Nanobody design against the acyl carrier protein of Diaphorina citri

The target, acyl carrier protein from Diaphorina citri: ADEAPPGKPTFNEVTQRVLKVVKAYDKVTADKLTTESHFINDLGLDSLDHVEVIMAMEDEFGFEIPDRDAEKLLHVKDVIRYIADREDVYE

The starting nanobody, numbered sequentially along its chain: QVQLQESGGGLVQAGGSLRLSCAVSGSISGIRVMDWYRQAPGKQRELVASLFSAGVTYYADSVKGRFTITRDNAKNTVYLQMNSLKPEDTAVYYCHAIKLDRGPSPAIYQYWGQGTQVTVSS

Folding the sequences together gives this model.
């Protein structure tokens, strides 16, 4: 398991929480979900779904993601990296 | 409230080009995404292209390299440039907007235009 300073999530914790949020979205089929998945191309989401998923990430992690950053988060791994970078957490 | 008005549709020969316009008016602050969708007879409506507020774009695989979504902020107008048109591009094309309100009760609003017919003859 990853080690992190007290009060910080580990990289694996960030990954698992991101996957949890995506898996909970009604249209997502868990069998197709990987960290490499593209929200639109691979998971079949449209632009509204993407906005909703990003808002769910904000709720999960407790901070807002500015629009200019959010629109670049098109793969699951992009979200993981963004949150990990914000929390100063490394692989 | 946001109002969307499409224009520029019509009849064109295969291999030709058209530019669709979507004039955007009303309370446009907070628009996060502008999309073009299309719907051919007997098919489900499909996302064609998206333009996010900071400029990131998405294109359906069927139109990549042929269609380009752009915006003129001075005119509050979004365009879909459609090149190398094929008969299978025949559809009603709809402008669509997603507005995000981040007030105390966050909300997502959708707005649709009335559609413009594009017919590509072989």
């Amino acid at each position: 398991a990853d080690e992190a300073p007290p009060g910080k999530p580990t990289f694996n914790e960030v990954t698992q929480r991101v996957l949890k949020v995506v898996k909970a979205y009604d249209k997502v089929t868990a069998d197709k979900l990987t960290t490499e998945s593209h929200f639109i191309n691979d998971l079949g989401l449209d632009s509204l779904d993407h906005v909703e998923v990003i808002m769910a990430m904000e709720d999960e992690f407790g901070f807002e993601i500015p629009d200019r950053d959010a629109e670049k988060l098109l793969h699951v791994k992009d979200v993981i990296r963004y949150i990990a970078d914000r929390e100063d957490v490394y692989e | 409230q946001v109002q969307l008005q499409e224009s520029g549709g019509g009849l064109v020969q295969a291999g030709g080009s058209l530019r669709l316009s979507c004039a955007v008016s009303g309370s446009i602050s907070g628009i996060r995404v502008m999309d073009w969708y299309r719907q051919a007879p007997g098919k489900q409506r499909e996302l064609v292209a998206s333009l996010f507020s900071a400029g990131v774009t998405y294109y359906a695989d069927s139109v990549k390299g042929r269609f380009t979504i752009t915006r003129d902020n001075a005119k509050n107008t979004v365009y879909l440039q459609m090149n190398s048109l094929k008969p299978e591009d025949t559809a009603v094309y709809y402008c669509h907007a997603i507005k995000l309100d981040r007030g105390p009760s966050p909300a997502i609003y959708q707005y649709w235009g009335q559609g413009t017919q594009v017919t590509v003859s072989s």

All structures and binding effects described here were computed, not measured.

The first step made S53R and G55N in the nanobody's CDR2, where Ser53 and Gly55 each only grazed the target's Glu71. Predicted affinity fell sharply, and the variant could not be placed reliably on the target. Larger side chains may have crowded this part of the loop, though the swaps could not be judged separately.

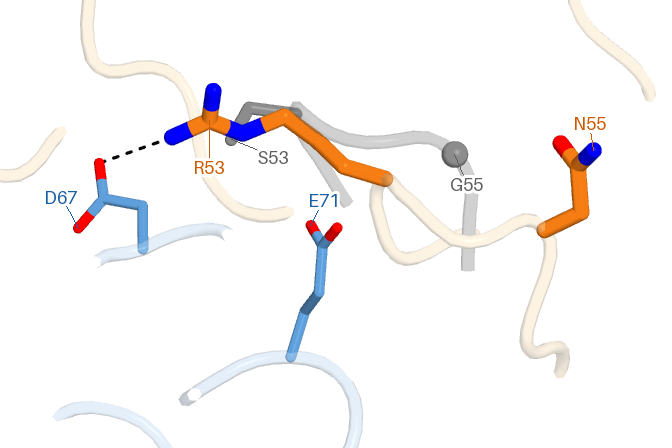
S53R and G55N near the target's Asp67 and Glu71, with old side chains in gray, new ones in orange and target residues in blue. These views use one predicted model apiece and draw its polar contacts as dashes; the text goes by what most predictions agree on, which may be fewer bonds.

Step 2 paired F52D with A54R, also in CDR2. Phe52 had rested against the target's Glu71, while Ala54 touched Arg68 and Glu71 and shared a backbone hydrogen bond with the latter. The design ranked far lower. No dependable complex emerged, but an aspartate beside the target's Glu71 and an arginine beside its Arg68 could both have met repulsion.

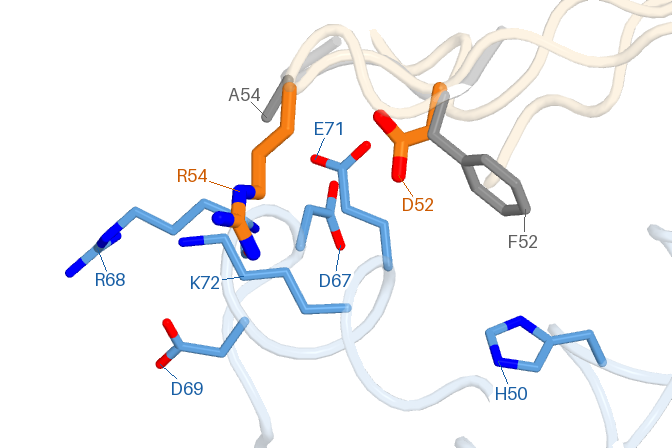
F52D and A54R, overlaid on the earlier pose, near the target's Asp67, Arg68 and Glu71.

Next came D35E, F52V and Y58H. Asp35, in CDR1, had hydrogen-bonded to the target's Ser47, and Phe52 and Tyr58 in CDR2 lay against its Glu71 and Ile40, respectively. Predicted affinity decreased steeply, leaving the binding geometry uncertain. Lengthening a hydrogen-bonding side chain while shrinking the aromatics may have disturbed too much at once.

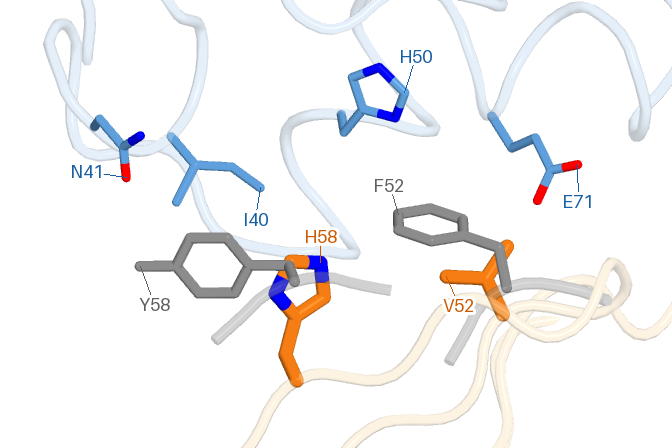
F52V and Y58H with the target's Ile40, Asn41, His50 and Glu71.

Step 4 combined S50E in CDR2 with P106L in CDR3. Ser50 had brushed the target's Ser47, and Pro106 its Met55. This variant ranked far below the baseline and had no trustworthy placement. A glutamate near the target's Asp46 might have been unfavorable, as might losing the proline's rigidity.

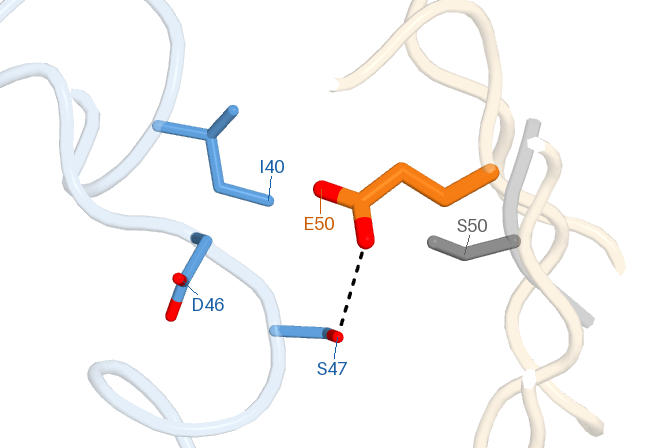
S50E near the target's Ile40, Asp46 and Ser47.

F52L was then tried alone, replacing the CDR2 ring that leaned on the target's Glu71. Predicted affinity fell, and the model could not settle on an arrangement. Since leucine is also hydrophobic, the size or flat face of phenylalanine probably mattered, consistent with the earlier aspartate and valine variants.

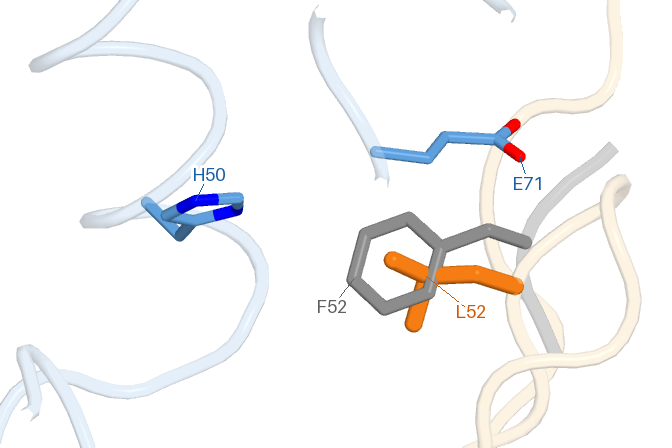
F52L beside the target's His50 and Glu71.

Step 6 brought together A54R, L100Y and R102K. Ala54 had sat against the target's Arg68 and Glu71. In CDR3, Leu100 touched the target's Met55, and Arg102 formed salt bridges with its Glu58, Glu64 and Asp67. The result ranked much lower. Without a credible complex, the loss could not be traced to any one swap.

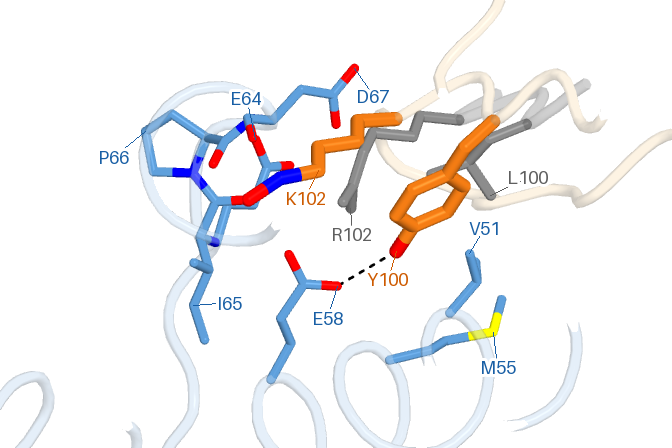
L100Y and R102K near the target's Met55, Glu58, Glu64 and Asp67.

In step 7, S29F in CDR1 and S105R in CDR3 replaced serines that had no persistent contact with the target. Predicted affinity was essentially unchanged, and the starting design remained the baseline. Neither new side chain engaged the target, so the added ring and charge presumably had nothing to act on.

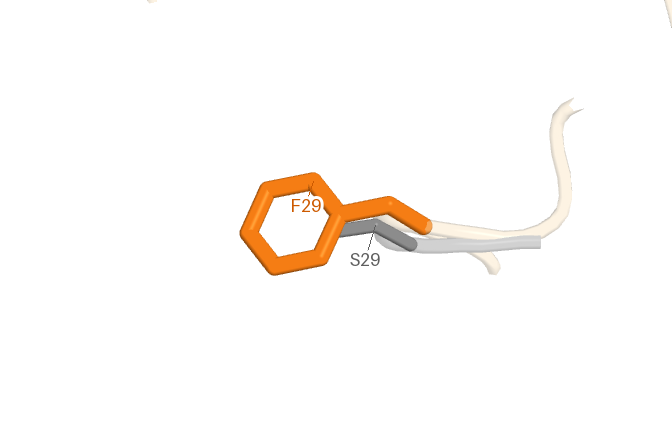
S29F, with no target residue close enough to be drawn.

Step 8 introduced V56F and R102F. Val56, in CDR2, had touched the target's Glu71 and shared a backbone hydrogen bond with it, while Arg102 served the acidic patch of Glu58, Glu64 and Asp67. The design ranked lower, with its position on the target unresolved. Phenylalanine cannot make arginine's salt bridges, and a ring at 56 may also have been too bulky.

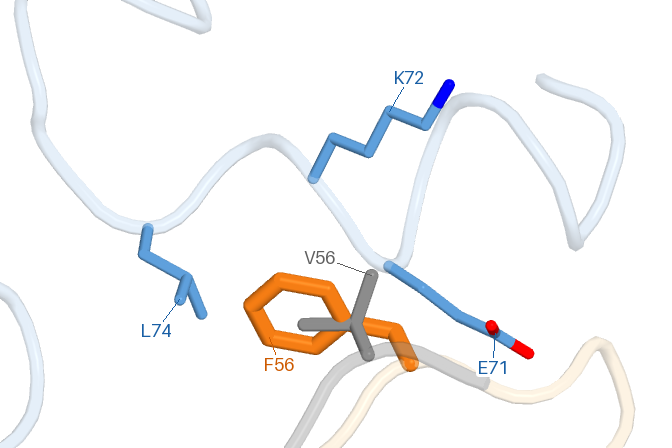
V56F near the target's Glu71, Lys72 and Leu74.

G30N, S50A and S53I followed. Gly30, in CDR1, had made no lasting contact, while Ser50 and Ser53 lightly touched the target's Ser47 and Glu71, respectively. Predicted affinity rose, and this became the baseline. Ile53 now lay against the target's Asp67, whereas Asn30 and Ala50 made no regular contact. The nanobody's Tyr37 gained a hydrogen bond to the target's Ser47, and Arg102 lost its bridge to Asp67. Better packing at 53 was a plausible contributor, though it was not isolated.

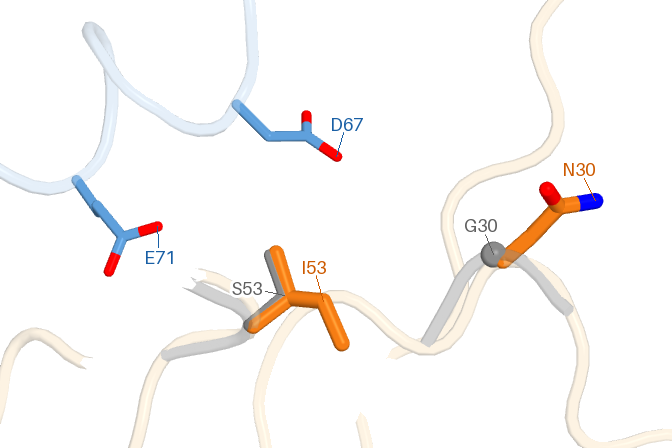
S53I and G30N, shown with the target's Asp67 and Glu71.

Step 10 made L100F and R102K in CDR3, where Leu100 had met the target's Met55 and Arg102 bridged to its Glu58 and Glu64. Predicted affinity decreased. Phe100 still touched Met55, but Lys102 reached only Glu58. The nanobody's Ile53 gained a backbone hydrogen bond to Glu71, while Ala54 and Ile108 lost packing against the target's Glu71 and Glu52. Lysine may have spanned the acidic patch less well than arginine's broad guanidinium group.

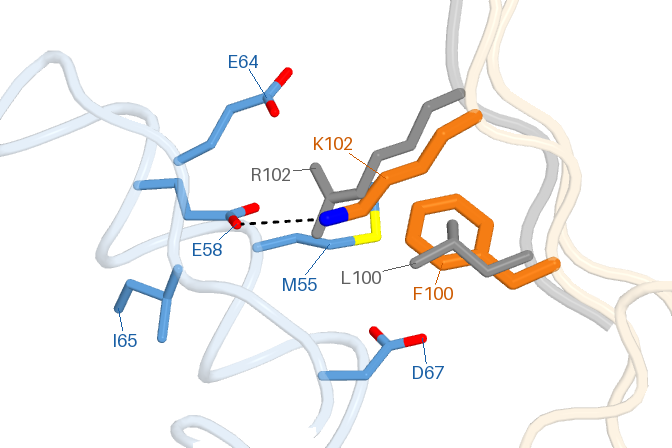
L100F and R102K with the target's Met55, Glu58, Glu64 and Asp67.

Step 11 tested V33T and I53P. Val33, in CDR1, had skimmed the target's Ser47 and Val51, and Ile53 rested on its Asp67. The variant ranked far lower and could not be positioned with confidence. Proline may have distorted CDR2 by restricting its backbone, and threonine made position 33 more polar near a hydrophobic surface.

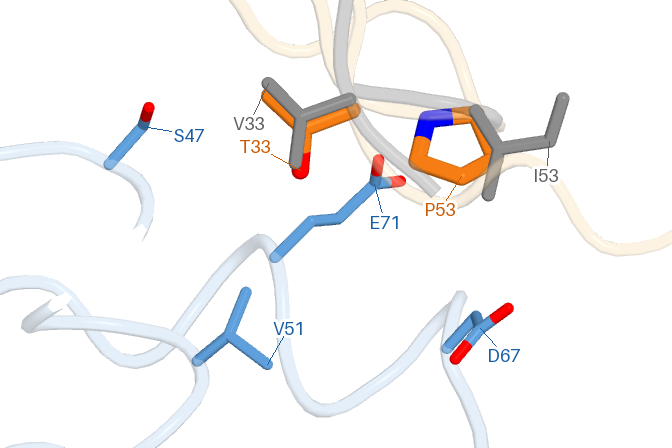
V33T and I53P near the target's Ser47, Val51, Asp67 and Glu71.

Then came R32E in CDR1 and Q110D in CDR3. Arg32 had formed a salt bridge with the target's Asp67, and Gln110 lay against its Leu48. Predicted affinity fell. Glu32 put a negative charge close to Asp67, and the shorter Asp110 hardly reached Leu48. Arg102 recovered its bridge to Asp67, but that apparently did not offset the repulsion and the lost packing.

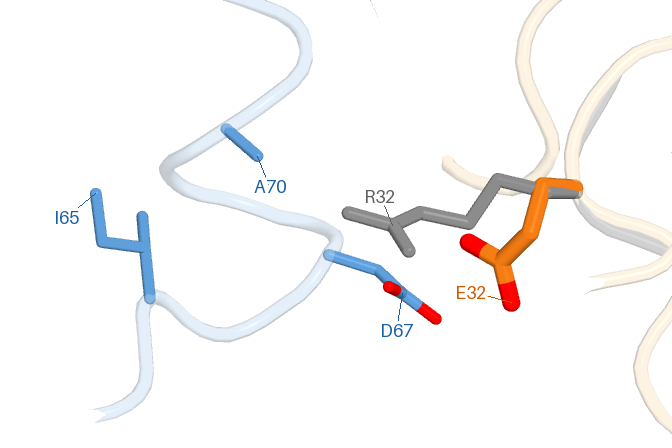
R32E near the target's Ile65, Asp67 and Ala70.

Step 13 was the single swap V33I, at the CDR1 valine that just reached the target's Ser47 and Val51. The design ranked higher and was carried forward. Ile33 sat firmly against Ser47, suggesting that the extra carbon filled a small gap.

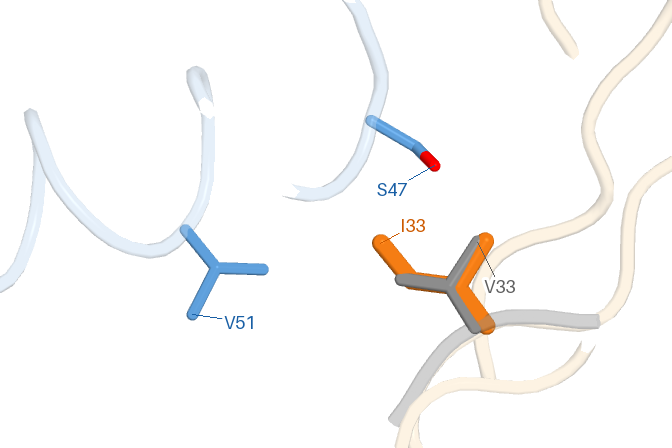
V33I beside the target's Ser47 and Val51.

Step 14 joined L100Y and P106R in CDR3. Leu100 had rested on the target's Met55, which Pro106 only brushed. Predicted affinity increased, and both swaps entered the baseline. Tyr100 covered the target's Val51 and Met55 and hydrogen-bonded to Asp67, while Arg106 lay along Met55 and bridged to Glu58 and Asp59. The nanobody's Arg102 also engaged the target's Ile65 backbone, Pro66 and Asp67. Both new side chains seemed suited to a hydrophobic patch rimmed by acids. L100Y had also been in step 6, so that loss may have come from its companions or the earlier background.

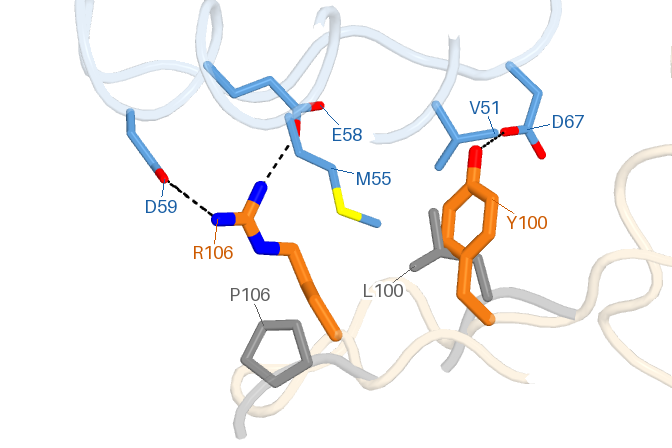
L100Y and P106R with the target's Val51, Met55, Glu58, Asp59 and Asp67.

Step 15 made Y58N and the reversion Y100L. Tyr58 had covered the target's His38, Ile40 and Asn41, hydrogen-bonding to Asn41, and Tyr100 spanned its Val51, Met55 and Asp67. The variant ranked lower. Asn58 hydrogen-bonded to His38 and Asn41 but packed only against Ile40, and Leu100 kept only Met55. The nanobody's Ile53 and Arg102 lost packing too, although Phe52 reached the target's Leu74. The smaller side chains probably covered too little surface.

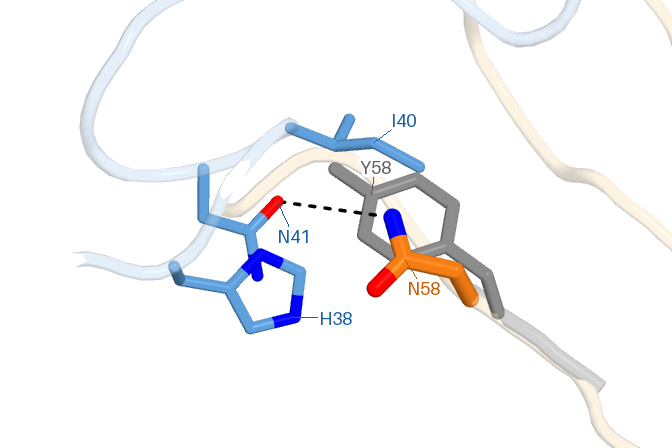
Y58N beside the target's His38, Ile40 and Asn41.

In step 16, I33W replaced the CDR1 isoleucine seated against the target's Ser47. Predicted affinity fell a long way. Trp33 reached both Ser47 and His50 on the target, and CDR3 picked up contacts with its Glu52 and Glu58. However, CDR2 lost packing against the target's Asp67 and Arg68, along with the backbone hydrogen bond from Gly55 to Glu71. The large ring likely pushed that loop out of place.

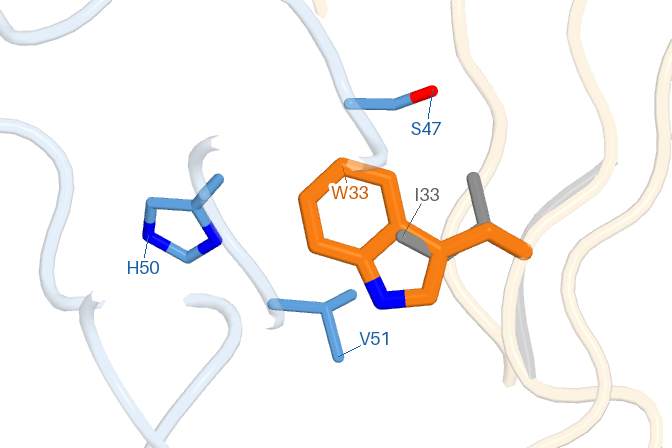
I33W with the target's Ser47, His50 and Val51.

D35G and A54P made up step 17. Asp35 had hydrogen-bonded to the target's Ser47, and Ala54 touched its Arg68 and shared a backbone hydrogen bond with Glu71. The design ranked far lower. Gly35 no longer engaged the target, and Pro54 merely leaned on Glu71. Ile53 also left the target's Asp67, though Phe52 met its Leu74. Glycine has no side chain and proline no amide hydrogen, which probably explains the lost hydrogen bonds.

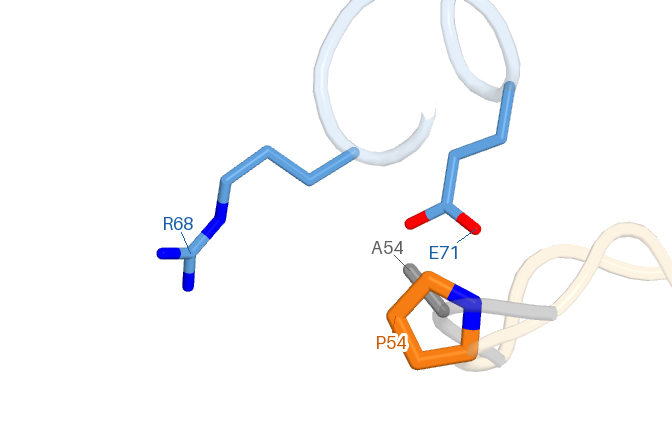
A54P near the target's Arg68 and Glu71.

Step 18 combined A54R with I98W. Ala54 had met the target's Arg68 and Glu71, and Ile98, in CDR3, lay across its Ser47, Leu48 and Val51. Predicted affinity decreased. Arg54 kept the backbone hydrogen bond and touched Asp67, Arg68 and Glu71, but formed no salt bridge. Trp98 hydrogen-bonded to Ser47 and rested on Leu48. Nearby, the nanobody's Phe52 gained Ser47 and Val51, Tyr100 traded Met55 for Leu48, and Tyr37 lost Asp46 and Ser47. These contacts did not clearly explain the decline.

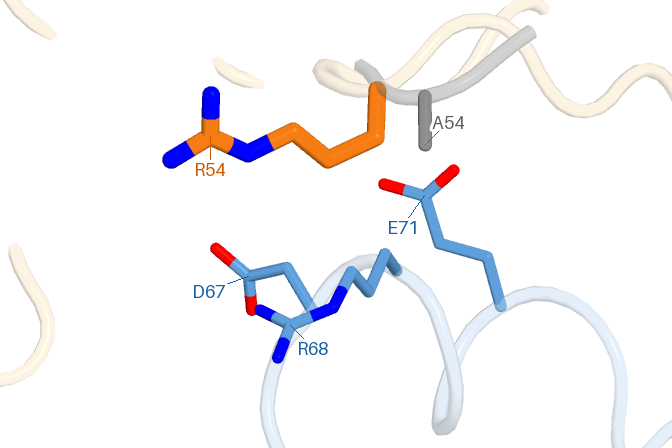
A54R with the target's Asp67, Arg68 and Glu71.

Step 19 paired V56G with I98W. Val56 had met the target's Glu71 through packing and a backbone hydrogen bond, and Ile98 contacted its Ser47, Leu48 and Val51. Predicted affinity rose, making this the baseline. Gly56 kept the hydrogen bond, and Trp98 again bonded to Ser47 and lay on Leu48. The nanobody's Ile33 gained Leu48 and Phe52 gained Ser47 and Val51, while Tyr37 lost Asp46 and Ser47 and Tyr100 lost Val51. Since I98W was common to both steps, the difference from step 18 lay in CDR2. Arg54 may have been a burden, Gly56 may have let the loop settle, or both.

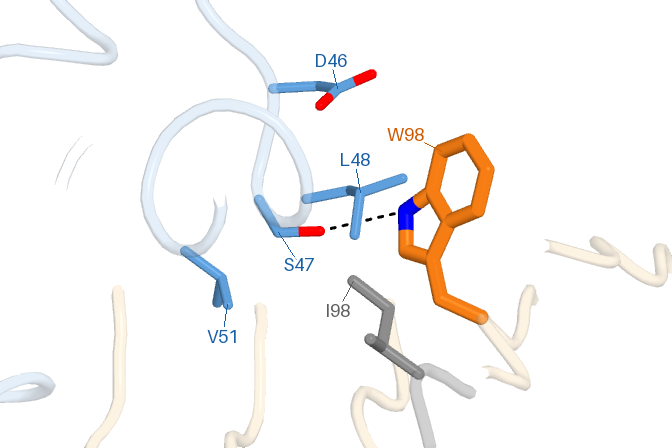
I98W with the target's Asp46, Ser47, Leu48 and Val51.

That design was the best overall, carrying G30N, V33I, S50A, S53I, V56G, I98W, L100Y and P106R. It ranked far above the start and had a confidently predicted interface.

Its sequence: QVQLQESGGGLVQAGGSLRLSCAVSGSISNIRIMDWYRQAPGKQRELVAALFIAGGTYYADSVKGRFTITRDNAKNTVYLQMNSLKPEDTAVYYCHAWKYDRGPSRAIYQYWGQGTQVTVSS

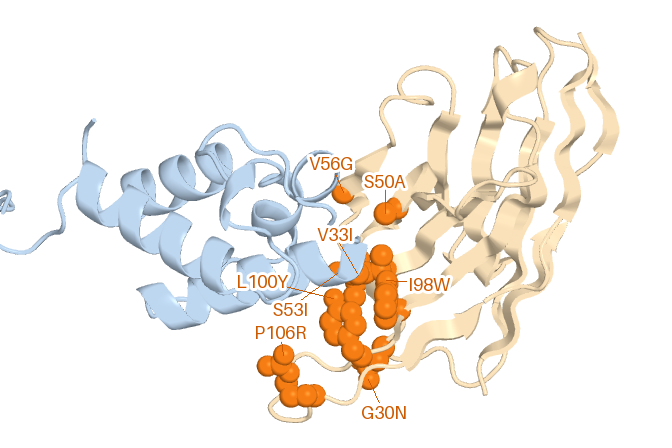
The final complex, with the target pale blue, the nanobody pale orange and side chains that differ from the start as orange spheres.

The predictions favor a binder that surrounds the target's Ser47 and Leu48 with well-fitted hydrophobic side chains and hydrogen-bonding partners. In the final nanobody, Asp35 and Trp98 bonded to Ser47, while Ile33, Trp98, Tyr100 and Ile108 gathered on Leu48. Phe52 spanned the target's Ser47, Val51 and Glu71, and Tyr58 covered its His38, Ile40 and Asn41. Size mattered at binder position 33, where isoleucine outranked both valine and tryptophan.

They also favor a CDR2 whose backbone, from 53 to 56, can hydrogen-bond to the target's Glu71, with isoleucine at 53 and small residues after it. Arginines at binder positions 32 and 102 suited the acidic surface at the target's Asp67 and Glu58. Arg106 arrived with a predicted gain but was not among the final contacts, so its role is less certain.

The changes to avoid, on these predictions, are acids facing the target's acids, prolines or arginines at binder positions 53 and 54, and the loss of Phe52, Asp35 or Arg102. Most of those were tested only alongside other swaps, so the firmest lessons are to keep phenylalanine at 52 and use isoleucine at 33.